# A helical minibinder against Laceyella 8-oxo-dGTP diphosphatase

## The starting design

The target is 8-oxo-dGTP diphosphatase from Laceyella, possibly a single domain of it, and the binder has 70 residues.

Target sequence: MLDVECRYTMCFIKKNDEILLLNREKSAWMGRWNGLGGKIEPGETPLESALREVKEEAGLHLEKMDCRGRLIWILEDGKRGGMHLYWAELPADRTCPTPAKTDEGILDWKPITWILHPENKGMSVNVVKCLPFLLADEKQHLFQLHWRGEELIAFDHAELSD

Starting binder sequence: MRRKSSYSSSTFKFILKLIQAIIKKLQKKGIFDEKAGKIWKILRKLKKNGDLKQLVKFYVKLFEIFEKKQ

Backbone model:
């Protein structure tokens, strides 16, 4: 078992065939479409952080989100970090109009076929690597991304037991 | 008997479309050559089985090949 403290959350919110994404203007993940989420604040559980971030970033008040495991990045110098993964599905008629400019960046619903298109260079690698598995079932997953500079050199995936 | 929850046939169709697009692009680059028939045969088998997990695993393998050939 990889022993990594996950200090972040990443939230996938699906409505119909689209995922709600945020292109951040002022963060380490600037310039790419990412899931909602952010750093877990002192005293928060990962779920509390996920719900807070979704409310702050999209104005969505969700009662719950499903935990879908963790995504771990492993850098060539041995430094490690991670994100707790969360999932919610909205009814087709739920109002959340986009595109919308937020303090964090641009919020937009993107079609899954656009997100996962192999020639799409605007996506966070984290999103592209985990989303196909999250779409496939409701289990918790462990994703491990190994980096050398900006090059992803290995990707490992495991399904976790319920 | 196992029940599928919120992962509908539309998700299967999305992943299938993406796989087909990748195979076609790799064929244009000559990556499969004589193995092209085998790759399409694997996809037809996965399509018949309807197993989304296996389809996603196939997509991920093809995507990795595509990325390396960029």
């Amino acid at each position: 078992m990889l022993d990594v403290e996950c200090r972040y959350t990443m939230c996938f919110i699906k409505k119909n065939d689209e995922i709600l994404l945020l292109n951040r203007e002022k963060s380490a993940w600037m310039g790419r479409w990412n899931g909602l989420g952010g750093k877990i604040e002192p005293g928060e559980t990962p779920l509390e952080s996920a719900l807070r971030e979704v409310k702050e970033e999209a104005g969505l008040h969700l009662e719950k989100m499903d935990c879908r495991g963790r995504l771990i990045w492993i850098l060539e110098d041995g430094k490690r970090g991670g994100m707790h993964l969360y999932w919610a599905e909205l009814p087709a008629d739920r109002t959340c109009p986009t595109p919308a400019k937020t303090d964090e960046g641009i919020l937009d619903w993107k079609p899954i076929t656009w997100i996962l298109h192999p020639e799409n260079k605007g996506m966070s690698v984290n999103v592209v690597k985990c989303l196909p598995f999250l779409l496939a079932d409701e289990k918790q997953h462990l994703f491990q991304l190994h980096w050398r500079g900006e090059e992803l050199i290995a990707f490992d995936h495991a399904e976790l037991s319920d | 008997m196992r029940r599928k929850s919120s992962y509908s046939s539309s998700t299967f169709k999305f992943i299938l479309k993406l796989i087909q697009a990748i195979i076609k692009k790799l064929q244009k680059k000559g990556i499969f050559d004589e193995k092209a028939g085998k790759i399409w045969k694997i996809l037809r088998k996965l399509k018949k089985n309807g197993d989304l997990k296996q389809l996603v695993k196939f997509y991920v393998k093809l995507f990795e090949i595509f990325e390396k050939k960029q």

All structures and binding changes here are computed rather than measured, and reflect how a predictive model judges each variant's interface.

The binder docks through helices 1 and 3. On helix 1, Thr11, Phe14, Leu18 and Ile22 cover a strip of the target that includes Leu135, Ile112, Leu116 and Pro118. Helix 3 lays Leu52, Val56, Tyr59, Val60, Phe63 and Phe66 across target Ala136, Phe133, Pro132, Val128 and Pro118. Binder Lys25, Lys53 and Glu67 add salt bridges.

Each round makes swaps in the working design, the highest-ranked sequence so far, and is compared with it.

## Side chains along the three helices

Round 1 combines Ser6Ala and Leu52Tyr, and the variant ranks far lower. Binder Ser6, on helix 1, has no steady target contact, while Leu52, on helix 3, rests against target Ala136. After the swaps, the binder cannot be placed reliably. Tyrosine may be too bulky beside Ala136, although the two effects cannot be separated.

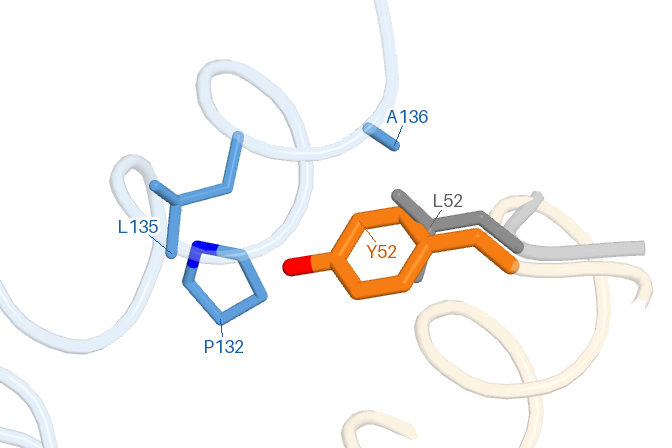
Leu52Tyr near target Pro132, Leu135 and Ala136, with the old side chain gray, the new one orange and target residues blue. The close-ups each come from a single predicted structure, whose polar contacts are dashed; only those that persist from model to model count as bonds in the text.

With Leu18Val and Phe63Leu, round 2 is predicted to bind far more weakly. Binder Leu18 lies against target Leu116 and His117, and Phe63 against Pro118 and Val128. Both replacements are smaller and could leave gaps, but the variant's docking is too uncertain to show this.

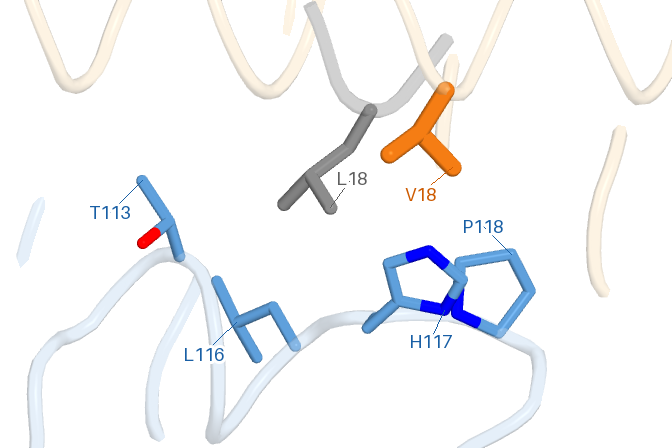
Leu18Val beside target Thr113, Leu116, His117 and Pro118.

Leu46Ile, in round 3, ranks lower. This helix 2 residue has no persistent contact with the target, yet the variant lacks a dependable binding mode. The contacts do not explain the loss, though a β-branched side chain might disturb the binder's own packing.

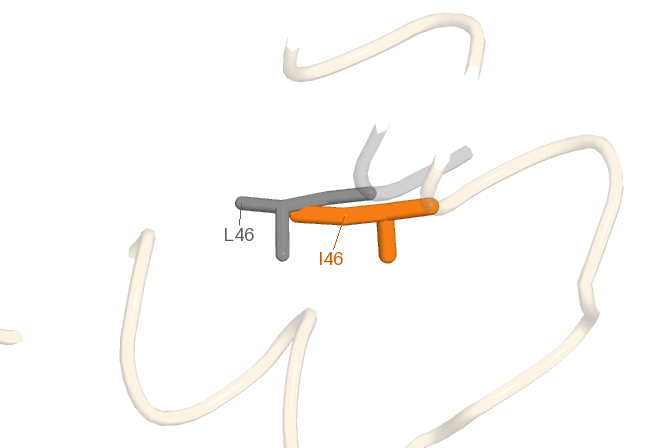
Leu46Ile, with no target residue close enough to be drawn.

Round 4 tries Leu18Tyr alone, and predicted binding is much weaker. Leucine's fit against target Leu116 and His117 gives way to an uncertain placement of the whole binder. The site may suit leucine's shape better than a long, rigid ring. The starting sequence remains the working design.

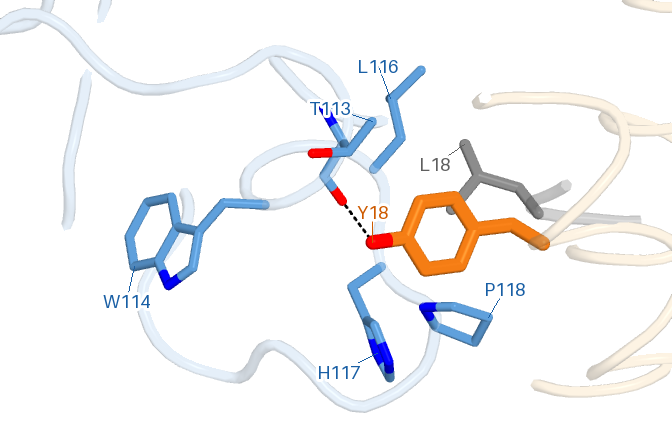
Leu18Tyr among target Thr113, Trp114, Leu116, His117 and Pro118.

## Around target Pro132 and Pro118

Round 5 makes Tyr59Phe, which is predicted to bind more tightly. On helix 3, the tyrosine touches target Pro132 and hydrogen-bonds to the backbone of Leu116. Phenylalanine gives up that bond and nestles against both residues. Nonpolar contact here seems to be worth more than a hydroxyl that must shed water to make its bond. Phe59 enters the working design.

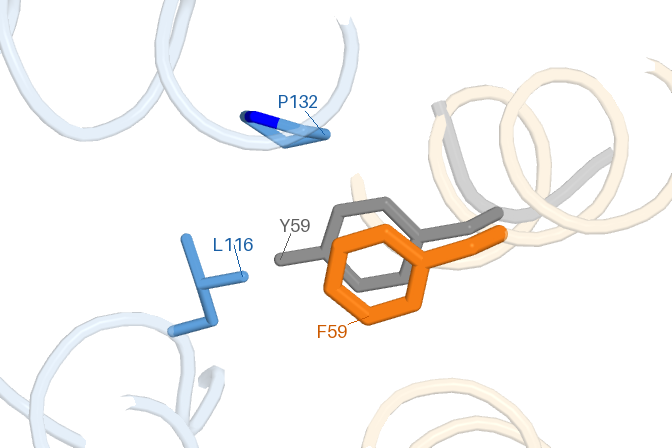
Tyr59Phe with target Leu116 and Pro132.

Ile22Phe and Phe66Tyr arrive together in round 6, and the pair ranks much lower. Binder Ile22 and Phe66 both meet target Pro118, from helices 1 and 3 respectively, and Phe66 also touches Glu119. The variant has no well-defined position on the target. Enlarging both side chains may crowd the proline, but either swap could be responsible.

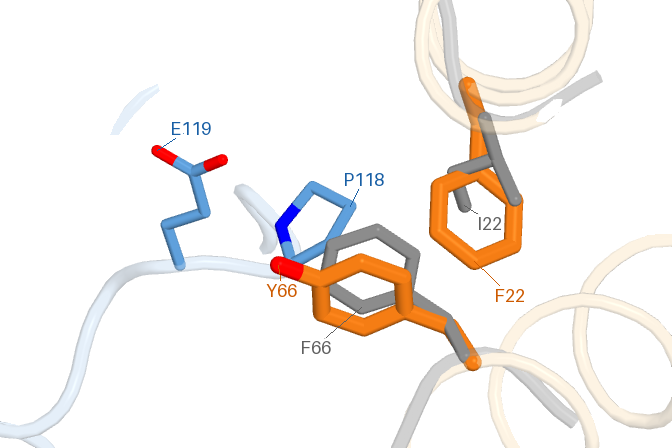
Phe66Tyr and Ile22Phe around target Pro118 and Glu119.

## The two ends of helix 3

In round 7, Lys53Glu with Glu67Ile is predicted to bind far more weakly. Binder Lys53 forms salt bridges with target Asp137 and Glu159, despite the like charge of nearby Lys139, while binder Glu67 pairs with target Lys129. No trustworthy complex emerges for the variant. Plausibly, one swap sets an acid against acids and the other removes a charge pair, though their shares are unknown.

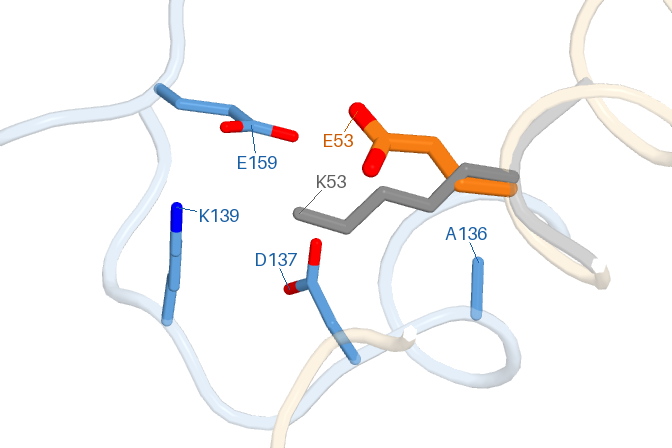
Lys53Glu, laid onto the earlier design's pose, near target Ala136, Asp137, Lys139 and Glu159.

Glu67Asp, the only swap in round 8, ranks far lower. Aspartate keeps the charge that pairs with target Lys129, but the docking becomes unreliable. It is one methylene shorter and less favorable in a helix, so reach or helix stability may matter as well as charge.

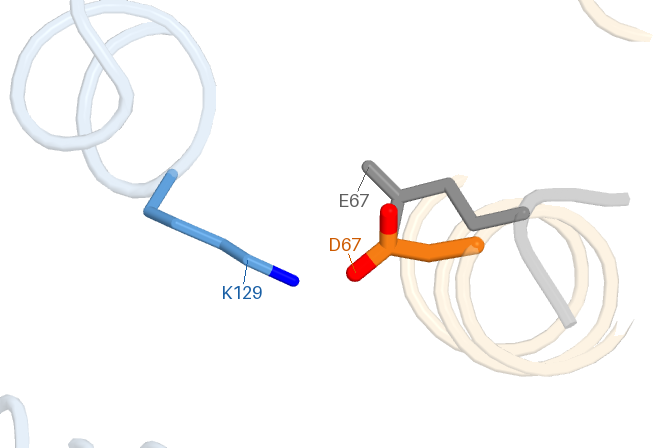
Glu67Asp beside target Lys129.

Round 9 introduces Phe66Asp and brings a large drop in predicted binding. The binder's ring lies over target Pro118 and Glu119, whereas the aspartate variant has no convincing fit. Losing nonpolar cover for the proline and adding an acid near Glu119 are both likely costs.

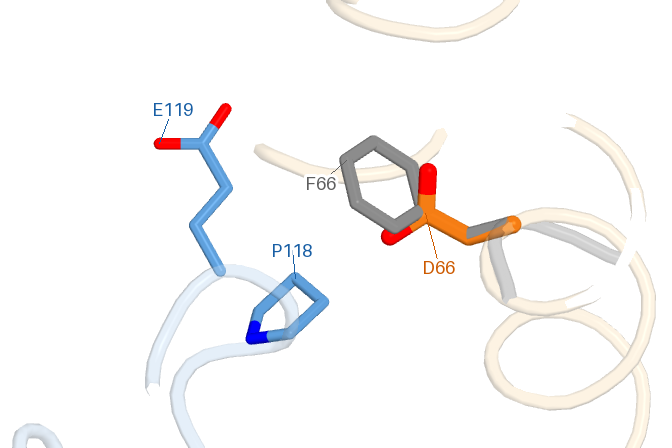
Phe66Asp, laid onto the earlier design's pose, near target Pro118 and Glu119.

## Helix 1 beside target Leu116

Round 10 pairs Lys4Ile with Leu18Phe and ranks far lower. In the working design, binder Lys4 only grazes target Glu138, while Leu18 sits against Thr113 and Leu116. The variant's placement is unresolved. The result is consistent with a ring fitting poorly at position 18, although Lys4Ile may contribute.

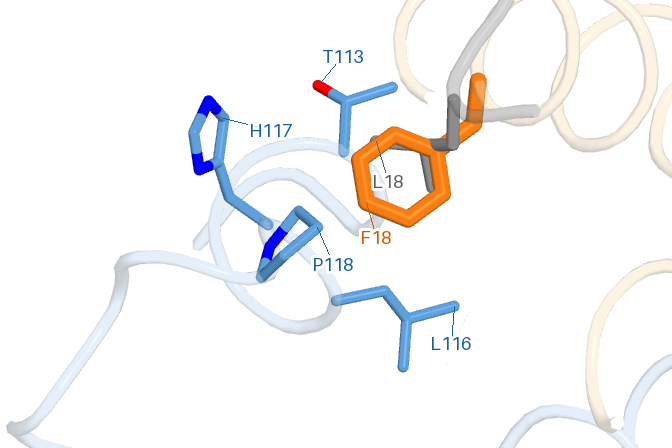
Leu18Phe near target Thr113, Leu116, His117 and Pro118.

Much weaker binding is predicted for round 11, which combines Leu18Glu and Leu52Ala. The two binder leucines supply nonpolar contact, one to target Thr113 and Leu116 and the other to Ala136, and without them the model settles on no reliable arrangement. Burying a charge at position 18 and shrinking position 52 could each hurt. The working design still carries only Tyr59Phe.

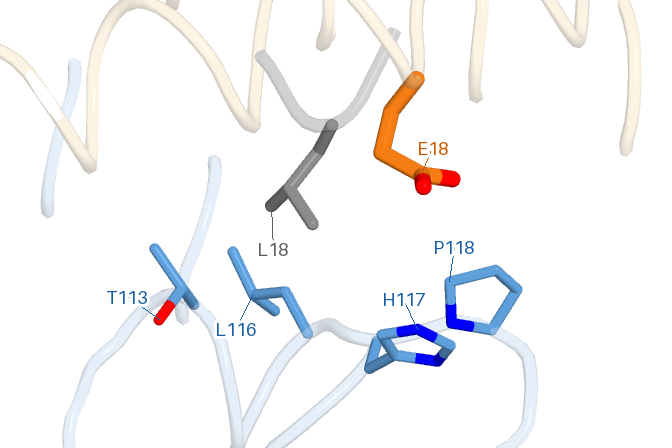
Leu18Glu next to target Thr113, Leu116, His117 and Pro118.

## Helix 3 beside target Leu116 and Pro118

Phe63Arg, in round 12, ranks higher. The binder's phenylalanine contacts target Pro118 and Val128. Arginine gives up Val128, stays against Pro118 and hydrogen-bonds to the backbone of Leu116, the residue that Tyr59 bonds to in the starting design. Its aliphatic stem probably preserves some packing while its guanidinium group satisfies a backbone carbonyl. Arg63 is carried forward.

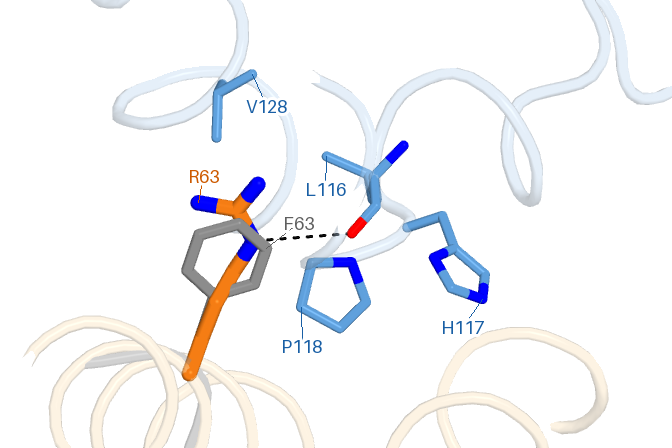
Phe63Arg among target Leu116, His117, Pro118 and Val128.

Round 13 tests Arg63Lys, which is predicted to bind more weakly. Lysine loses the backbone hydrogen bond and only brushes target Leu116, His117, Pro118 and Val128, although binder Leu18 gains contact with Thr113. Since the charge is unchanged, arginine's advantage seems to lie in its reach and hydrogen-bonding geometry. The working design keeps Arg63.

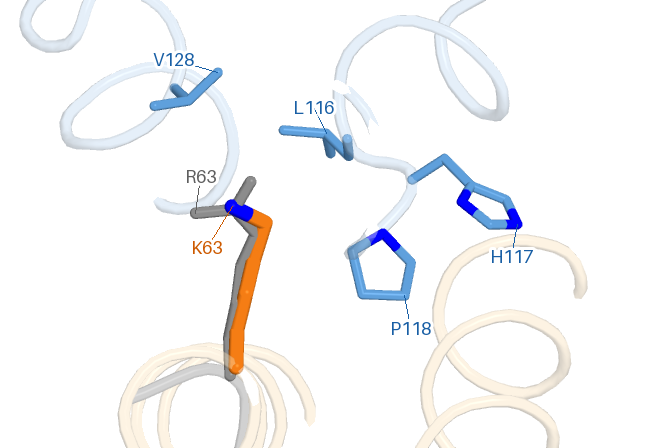
Arg63Lys with target Leu116, His117, Pro118 and Val128.

## Helix 1 beside target Thr113, and sites on helix 3

Round 14 combines Phe14Thr and Lys57Asn, and tighter binding is predicted. Binder Phe14 touches target Asp17, Ile112 and Thr113, and threonine retains the latter two. Binder position 57, on helix 3, only skims target Phe133 with either side chain. Binder Leu18 also picks up Thr113. A smaller residue at position 14 may let helix 1 settle more comfortably, but neither swap is tested alone. Both join the working design.

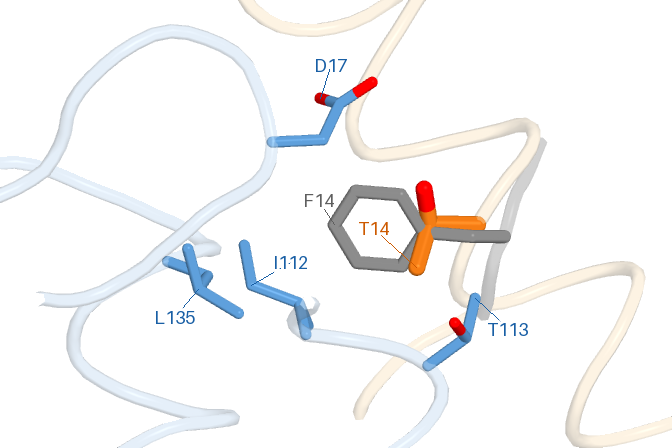
Phe14Thr near target Asp17, Ile112, Thr113 and Leu135.

Leu18Tyr and Val56Met make up round 15, which ranks far lower. Binder Tyr18 keeps contact with target Thr113 and His117 and hydrogen-bonds to His117 and the Thr113 backbone, but loses Leu116. Binder Met56 retains target Pro132 and Ala136 while losing valine's contact with Phe133.

The changes spread further. Binder Thr14 gains a hydrogen bond to target Asp17 but leaves Ile112, and binder Val60 gains target Pro132 as Phe59 loses it. Binder Lys25 no longer rests against target Glu119, and Arg63 approaches the like charge of target Lys129. The larger side chains appear to shift the interface in a way that new hydrogen bonds do not repay.

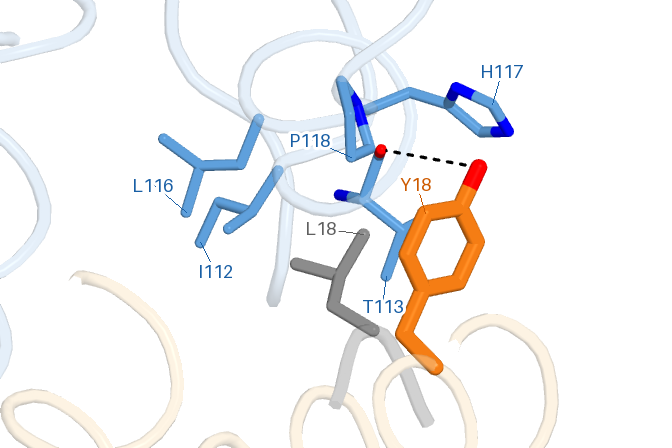
Leu18Tyr beside target Ile112, Thr113, Leu116, His117 and Pro118.

Round 16 couples Leu18Tyr with Lys53Arg and is predicted to bind much more weakly. Beforehand, binder Leu18 meets target Thr113, Leu116 and His117, while Lys53 touches Ala136 and pairs with Asp137 and Glu159. Afterwards, the docking is indeterminate. Arginine preserves the charge, and Leu18Tyr alone causes a large loss in round 4, so the tyrosine is the likelier cause.

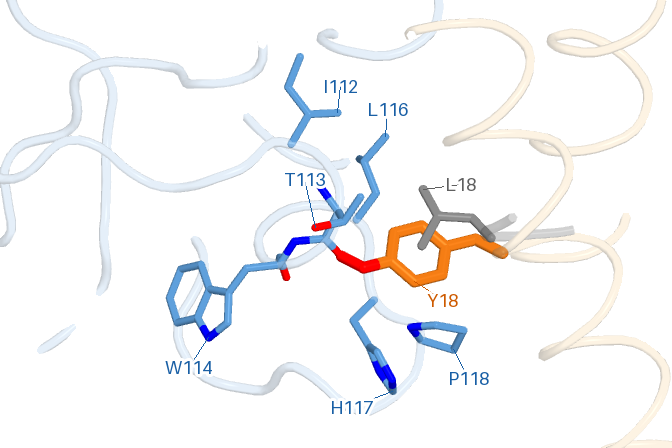
Leu18Tyr among target Ile112, Thr113, Trp114, Leu116, His117 and Pro118.

## The final design

The best design is that of round 14, carrying Phe14Thr, Lys57Asn, Tyr59Phe and Phe63Arg. It ranks far higher than the start, and its interface is predicted with confidence. Binder Tyr7 now lies against target Lys14 and Glu89, and binder Ser10 hydrogen-bonds to target Asp17. Arg63 keeps its bond to the Leu116 backbone, though no longer its contact with Pro118.

Final binder sequence: MRRKSSYSSSTFKTILKLIQAIIKKLQKKGIFDEKAGKIWKILRKLKKNGDLKQLVNFFVKLREIFEKKQ

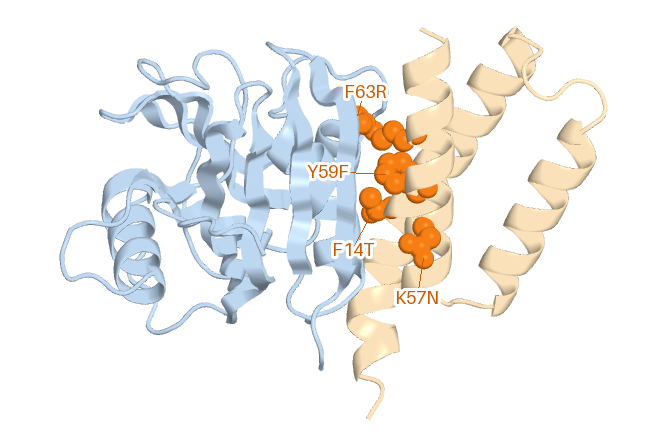
The final complex, with the target pale blue, the binder pale orange and side chains that differ from the start as orange spheres.

## What this target wants from a binder

The predictions favor closely fitted nonpolar side chains over target Leu116, Pro118, Pro132, Phe133 and Ala136. Binder position 18 does best as leucine, although only tyrosine is tested against it alone. Phenylalanine is preferred to tyrosine at 59 and to aspartate at 66. Ile22, Leu52 and Val56 complete this surface, but the evidence for keeping them comes only from paired swaps, as does that for a small threonine at 14.

Polar contacts appear to need the right geometry. The predictions favor arginine at binder position 63, reaching the target's Leu116 backbone, and glutamate at 67, facing Lys129. Lysine at 53 complements target Asp137 and Glu159, though it is never varied alone.

They disfavor extra bulk at binder position 18, an acid beside target Glu119, shorter substitutes at 63 and 67, and hydrogen bonds gained at the expense of the central nonpolar fit. Even a conservative swap away from the interface, such as Leu46Ile, can weaken predicted binding.